Researcher: The target is a papain-like cysteine protease family protein from Bacteroides, possibly a single domain of it: MAAVNVRFESCHAQQQNENWCWAACVEMVLKYQNVNISQKEIVERAFGADGNVTANGADIVRAASGWYYNGTYINAKQEHLKSVTSMIDDLAYHYPIIIGLKDGYQGDIGHAYVLTHIYYRIDVSGNVSPFKVVLIDPWITGDQEKVIDWNDFYKRITTIVHVYRVEY

The starting design is an 85-residue minibinder: MKKPKRVSFSEFVSLVAANKITIEMEEVPGKGTKVTATSLDGSSKSEVYITPSKNDKVAEPKKIFKNKDGLVLLISANGQFIRRD

Computed backbone of the complex, before any changes:
């Protein structure tokens, strides 16, 4: 298992508007890094106004980057390669990951989650076989912790945003 | 001096492969995640439990493998990869 610290449970947030799943995910990962920014401020960072709008990966990167607090600077990066080793390294080093997943509708940009856990096997040849993940769902209601099969997770990925703390 | 070092997952996988180990994981209710490290020839097997903690300072890494050359592989409660040799 590679996972963020269990204190992330205190960073859970529910989205404050129907299209703000991504903003709630940014809020959660920033709070985990001791950066407390509201969803309204996050949306305003990305778009200049706090409209009830969806975001793509570039919008999420813009919204999550450039915050600083107590000698730290936040730098977000979008990933396109869907690297399992990169995801496991991030989680093991206390960086939860913002993930967009298809929700089953064709043409949909999907729904945003925070990835917190990956479970995996390693064989004698060094082949890594992930089999289960845990996602935190910012949806307005319901249980936030979602546990899904790796294959279902992996094929539904539309967006991966890493959010790093850099000290200056 | 043998000082523990955190390593990337890529380096950890390379060490596991070089030492012919398999890593298996199982959720055990009430105990956390069981990590089993087994040598290819079956001559060594270790089972440790990762029990995550809210206190980042307290979780002692769990030893999962040691070879005769003094290499020690460990996993922390939060799944961080550690070597000591």
């Amino acid at each position: 298992m590679a996972a963020v610290n269990v204190r992330f449970e205190s960073c859970h947030a529910q989205q404050q508007n129907e299209n703000w799943c991504w903003a709630a995910c940014v809020e959660m990962v920033l709070k985990y890094q001791n950066v407390n920014i509201s969803q309204k401020e996050i949306v305003e960072r990305a778009f200049g106004a706090d409209g009830n709008v969806t975001a793509n990966g570039a919008d999420i990167v813009r919204a999550a980057s450039g915050w600083y607090y107590n000698g730290t600077y936040i730098n977000a990066k979008q990933e396109h390669l869907k690297s399992v080793t990169s995801m496991i390294d991030d989680l093991a080093y206390h960086y939860p990951i913002i993930i967009g997943l298809k929700d089953g509708y064709q043409g949909d940009i999907g729904h945003a989650y925070v990835l917190t856990h990956i479970y995996y096997r390693i064989d004698v040849s060094g082949n890594v076989s992930p089999f289960k993940v845990v996602l935190i769902d910012p949806w307005i209601t319901g249980d936030q912790e979602k546990v899904i099969d790796w294959n279902d997770f992996y094929k539904r990925i539309t967006t991966i945003v890493h959010v790093y703390r850099v000290e200056y | 001096m043998k000082k523990p070092k955190r390593v990337s997952f890529s380096e950890f996988v390379s060490l596991v492969a070089a030492n012919k180990i398999t890593i298996e994981m199982e959720e055990v209710p009430g105990k956390g995640t069981k990590v089993t490290a087994t040598s290819l020839d079956g001559s060594s097997k270790s089972e440790v439990y990762i029990t995550p903690s809210k206190n980042d300072k307290v979780a002692e890494p769990k030893k999962i493998f040691k070879n005769k050359d003094g290499l020690v592989l460990l996993i922390s409660a939060n799944g961080q990869f550690i070597r000591r040799d």

Where does it sit?

Modeller: Against a site made of the target's helical residues T85, I88, D89, A92 and Y93, its strand through Y119 to D123, the residues just beyond, and its N-terminus. The structures are predicted, and every effect on binding is a computed judgement of the interface, not a measurement.

Researcher: What does P4→I do, in the binder's opening loop?

Modeller: The modelled interaction gets stronger, so this becomes the parent sequence, the one that new designs are built on and compared with. Neither proline nor isoleucine keeps steady contact with the target, so the contacts don't explain the gain.

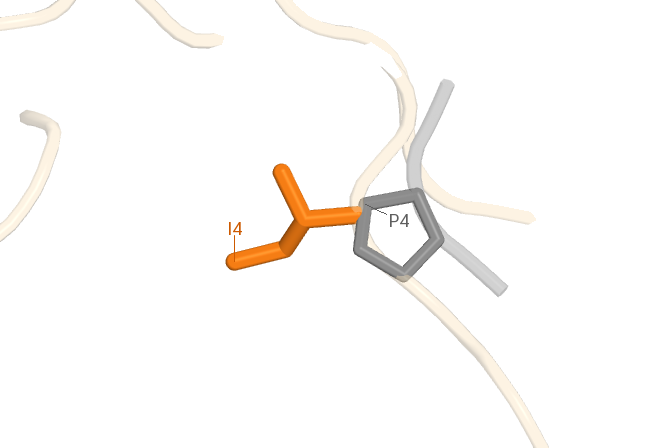
Binder replacement P4→I, with the old side chain gray and the new one orange; target residues, blue in these close-ups, are too distant to appear. Throughout, dashed lines are the polar contacts of just the one model drawn; the text counts only contacts that most of the models share.

Researcher: And I23→R, in the first strand?

Modeller: Computed binding goes down sharply. Isoleucine packs against the target's I122 and shares a backbone hydrogen bond with it. With arginine, the binder has no reliably predicted placement. A long, charged side chain probably suits this nonpolar spot poorly.

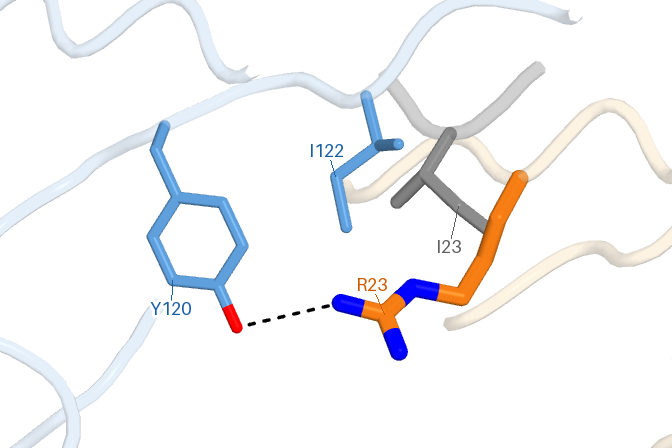
Binder replacement I23→R beside target Y120 and I122.

Researcher: What about E27→H, further along that strand?

Modeller: The modelled interaction gets much weaker. Glutamate hydrogen-bonds to the target's Y119, while histidine only rests against it. Ring contact seems a poor substitute for that bond and the negative charge.

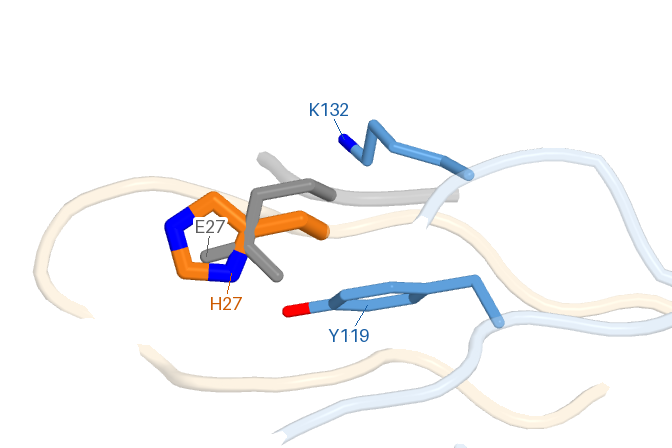
Binder replacement E27→H with target Y119 and K132.

Researcher: How does A17→M fare, in the first helix?

Modeller: Computed binding goes down. Alanine just grazes the target's V124, S125 and G126, and methionine presses against the last two. Binder E27 gains contact with target Y119, but binder V13 loses target V128. The larger side chain may nudge the helix out of position.

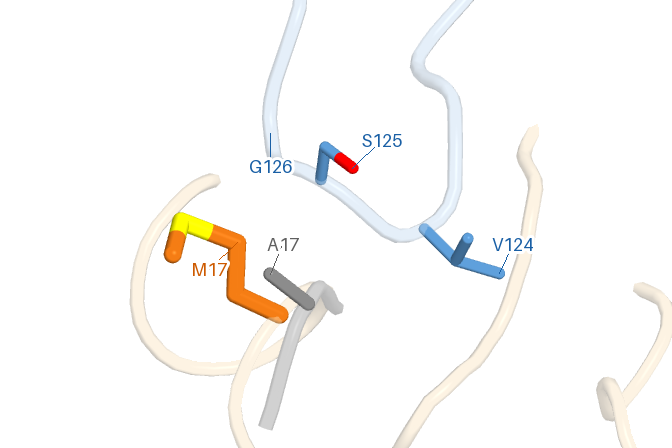
Binder replacement A17→M near target V124, S125 and G126.

Researcher: What happens with M25→A, in the first strand?

Modeller: There is a large drop in computed binding. Methionine lies against the target's M1, Y120 and F131, and with alanine the complex can't be modelled with confidence. A methyl group is presumably too short to fill the space among those hydrophobic side chains.

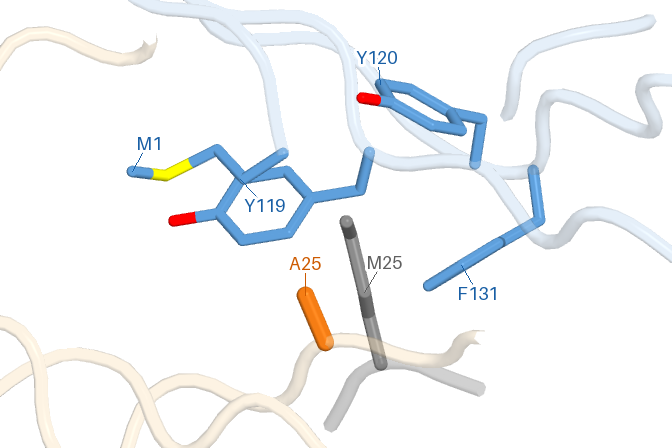
Binder replacement M25→A with target M1, Y119, Y120 and F131.

Researcher: And V13→N, in the first helix?

Modeller: This makes the modelled interaction far weaker. Valine touches the target's I122, G126 and V128. Asparagine keeps the first two and hydrogen-bonds to the G126 backbone, but loses V128, while binder F12 loses target I122. The new bond apparently can't repay the lost hydrophobic packing.

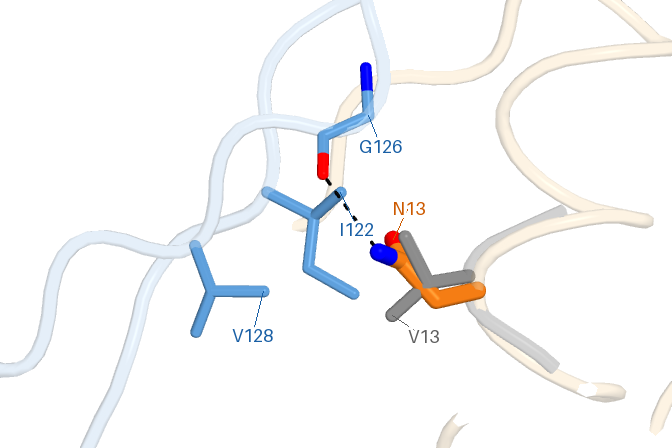
Binder replacement V13→N facing target I122, G126 and V128.

Researcher: What does R6→N do, in the opening loop?

Modeller: Computed binding stays about the same, and the parent sequence stands. Arginine leans on the target's Y93, whereas asparagine hardly reaches it. That contact appears dispensable in this parent sequence.

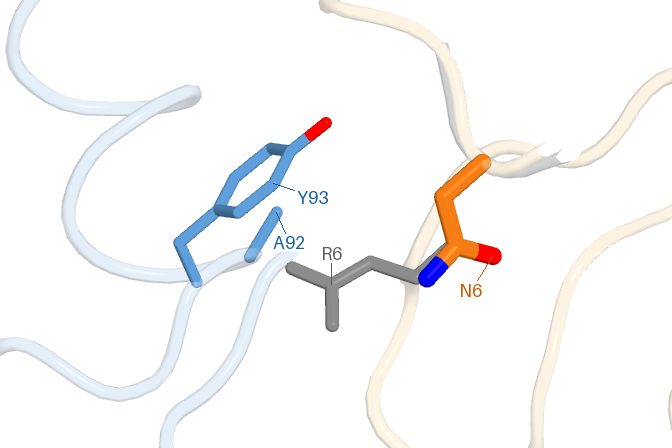
Binder replacement R6→N near target A92 and Y93.

Researcher: How about F9→N, in the first helix?

Modeller: Computed binding goes down steeply. Phenylalanine nestles among the target's T85, I88, Y120, I122 and V128, and its backbone hydrogen-bonds to target D89. Asparagine leaves the binding arrangement uncertain. The ring likely anchors the helix in a largely hydrophobic pocket that a small amide can't fill.

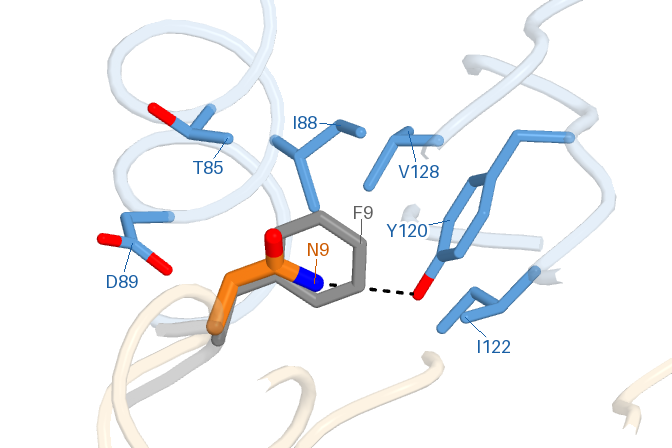
Binder replacement F9→N among target T85, I88, D89, Y120, I122 and V128.

Researcher: What about I23→F, in the first strand?

Modeller: The modelled interaction gets much weaker. Phenylalanine keeps the packing and backbone bond with target I122 and adds target Y120. Binder E27 and Q80 gain contact with target Y119 and Y93 respectively, while binder T22 loses target D123. Since arginine also does badly here, I infer that the position needs isoleucine's compact shape as well as its hydrophobicity.

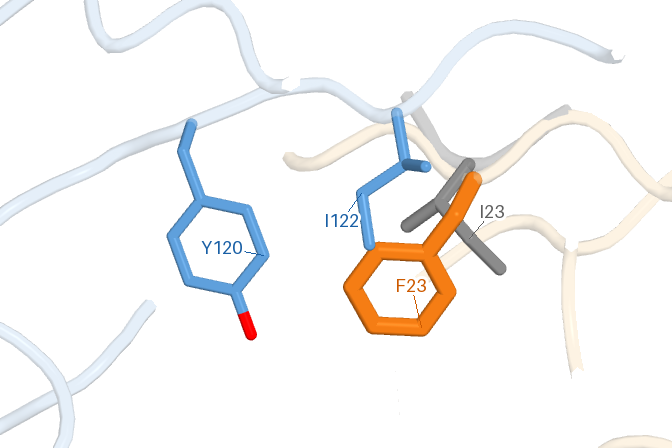
Binder replacement I23→F beside target Y120 and I122.

Researcher: And E24→D, next door?

Modeller: Computed binding is essentially unchanged, so the parent sequence keeps glutamate. Both acids lie against the target's R121 and form a salt bridge with it, and binder E27 picks up contact with target Y119. The charge pairing evidently tolerates a shorter side chain.

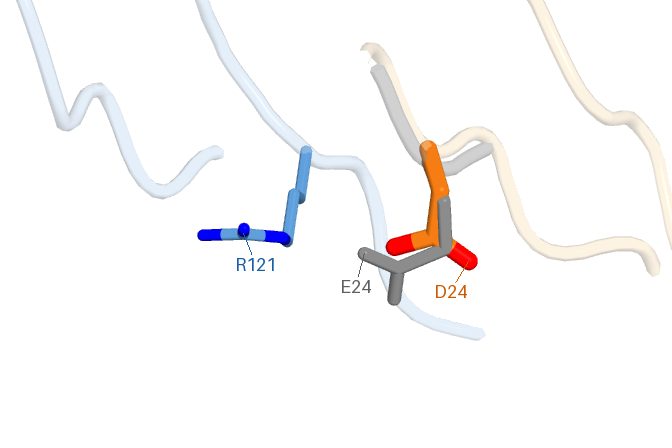
Binder replacement E24→D opposite target R121.

Researcher: How does E11→K turn out, in the first helix?

Modeller: Computed binding goes up, and the replacement joins P4→I in the parent sequence. Neither residue touches the target steadily, but contacts shift elsewhere. Binder P52 meets target A3, and binder S53 hydrogen-bonds to target N5 and pairs backbones with target V6. Binder K54 loses target R7, and binder Q80 loses its hydrogen bonds to target A92 and H94. The effect seems indirect, and how the charge reversal produces it is unclear.

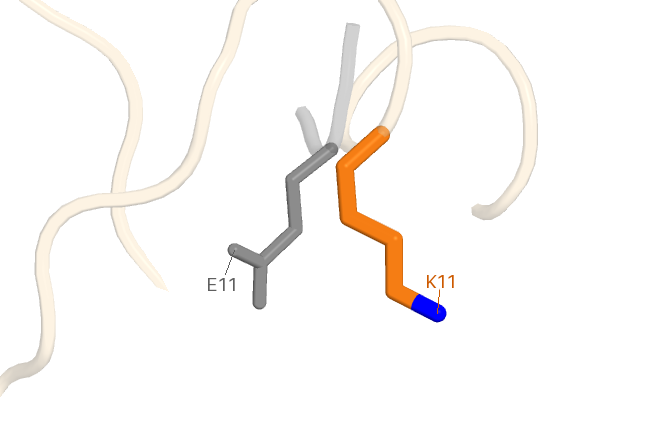
Binder replacement E11→K, with no target residue near enough to draw.

Researcher: What does S8→P do, just before that helix?

Modeller: The modelled interaction holds about level, and serine stays. Either residue only brushes the target's D89, so there is probably little to gain or lose.

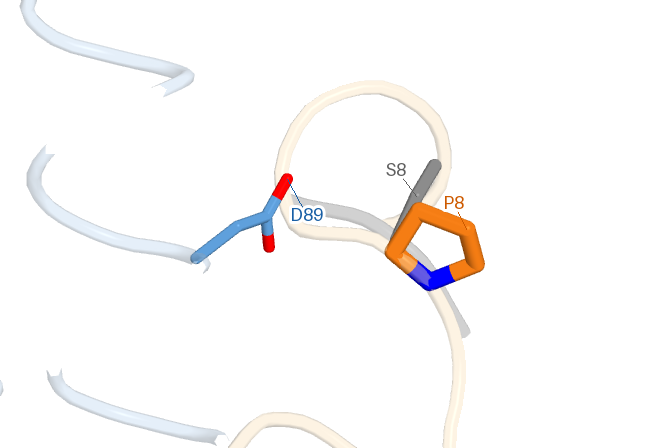
Binder replacement S8→P near target D89.

Researcher: And A77→F, in a loop near the binder's C-terminus?

Modeller: Computed binding goes down a long way. Phenylalanine keeps alanine's backbone hydrogen bond with target A3 and adds packing on target M1 and A3. However, binder P52 loses those same residues, and binder S53 loses its backbone bond to target V6. The ring may crowd the target's N-terminus away from the binder loop that holds it.

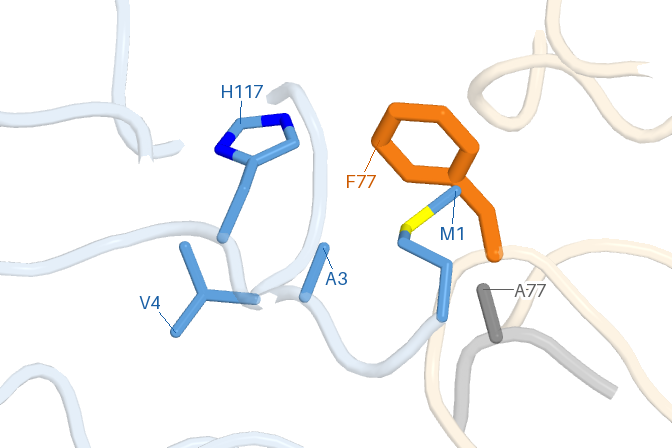
Binder replacement A77→F with target M1, A3, V4 and H117.

Researcher: What happens with R6→E, in the opening loop?

Modeller: The modelled interaction becomes far weaker. In the current parent sequence, arginine packs against the target's Y93 and hydrogen-bonds to it and to the backbone of target A92. Glutamate keeps only the packing. Binder F9 also loses target T85, and binder S53 its bond to target N5. Neutral asparagine is tolerated, so negative charge may be the trouble, perhaps because target D89 is nearby. That comparison uses an earlier parent sequence, though, so the lost bonds could matter too.

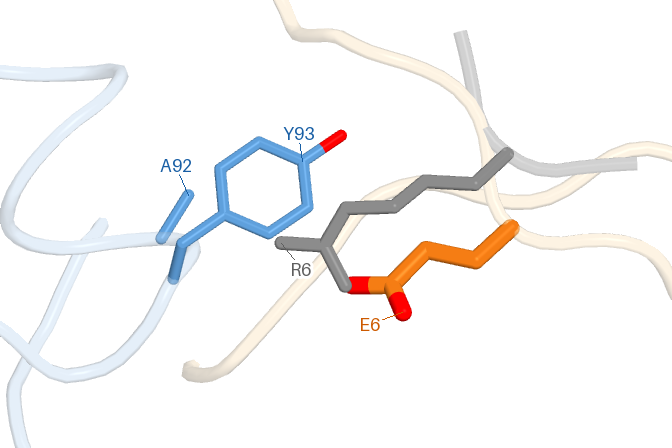
Binder replacement R6→E near target A92 and Y93.

Researcher: How about Q80→W, in the sixth strand?

Modeller: The modelled interaction gets stronger, and tryptophan is kept. Glutamine by now only skims the target's I88, D89 and Y120. Tryptophan settles against target I88, D89 and A92 and hydrogen-bonds to target Y120. Its broad ring probably fills unused space while still offering a hydrogen bond donor.

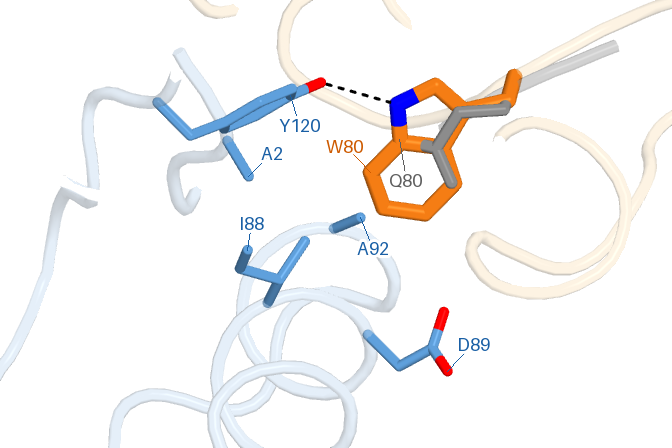
Binder replacement Q80→W with target A2, I88, D89, A92 and Y120.

Researcher: Which design is best overall?

Modeller: The one carrying P4→I + E11→K + Q80→W. Its computed binding is far above the start, and its interface is confidently predicted: MKKIKRVSFSKFVSLVAANKITIEMEEVPGKGTKVTATSLDGSSKSEVYITPSKNDKVAEPKKIFKNKDGLVLLISANGWFIRRD

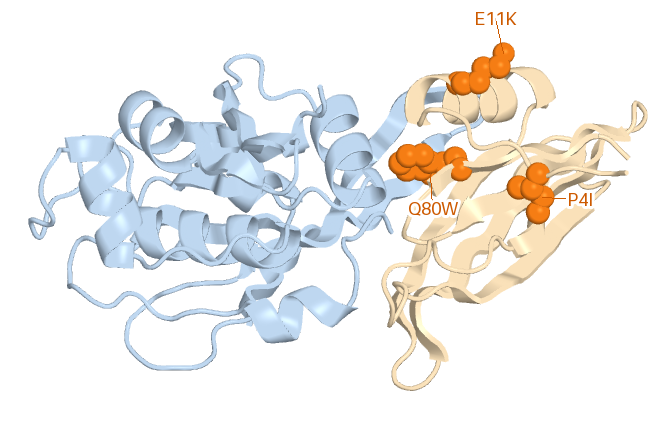
The final complex, with the target pale blue, the binder pale orange and side chains that differ from the start as orange spheres.

Researcher: So what does this target want from a binder?

Modeller: The predictions favor well-fitted hydrophobic side chains over the target's I88, Y120, I122, V128 and F131. On the binder, that means an aromatic ring at 9, compact branched residues at 13 and 23, methionine's reach at 25, and tryptophan at 80. They also favor glutamate at 27 for target Y119, and either acid at 24 opposite target R121. Isoleucine at 4 and lysine at 11 help in the models without steady target contact.

They disfavor asparagine at 9 or 13, alanine at 25, histidine at 27, glutamate at 6, and bulkier side chains at 17, 23 and 77. Extra contact is predicted to help where there seems to be room, as at 80, but not where it displaces neighbouring contacts.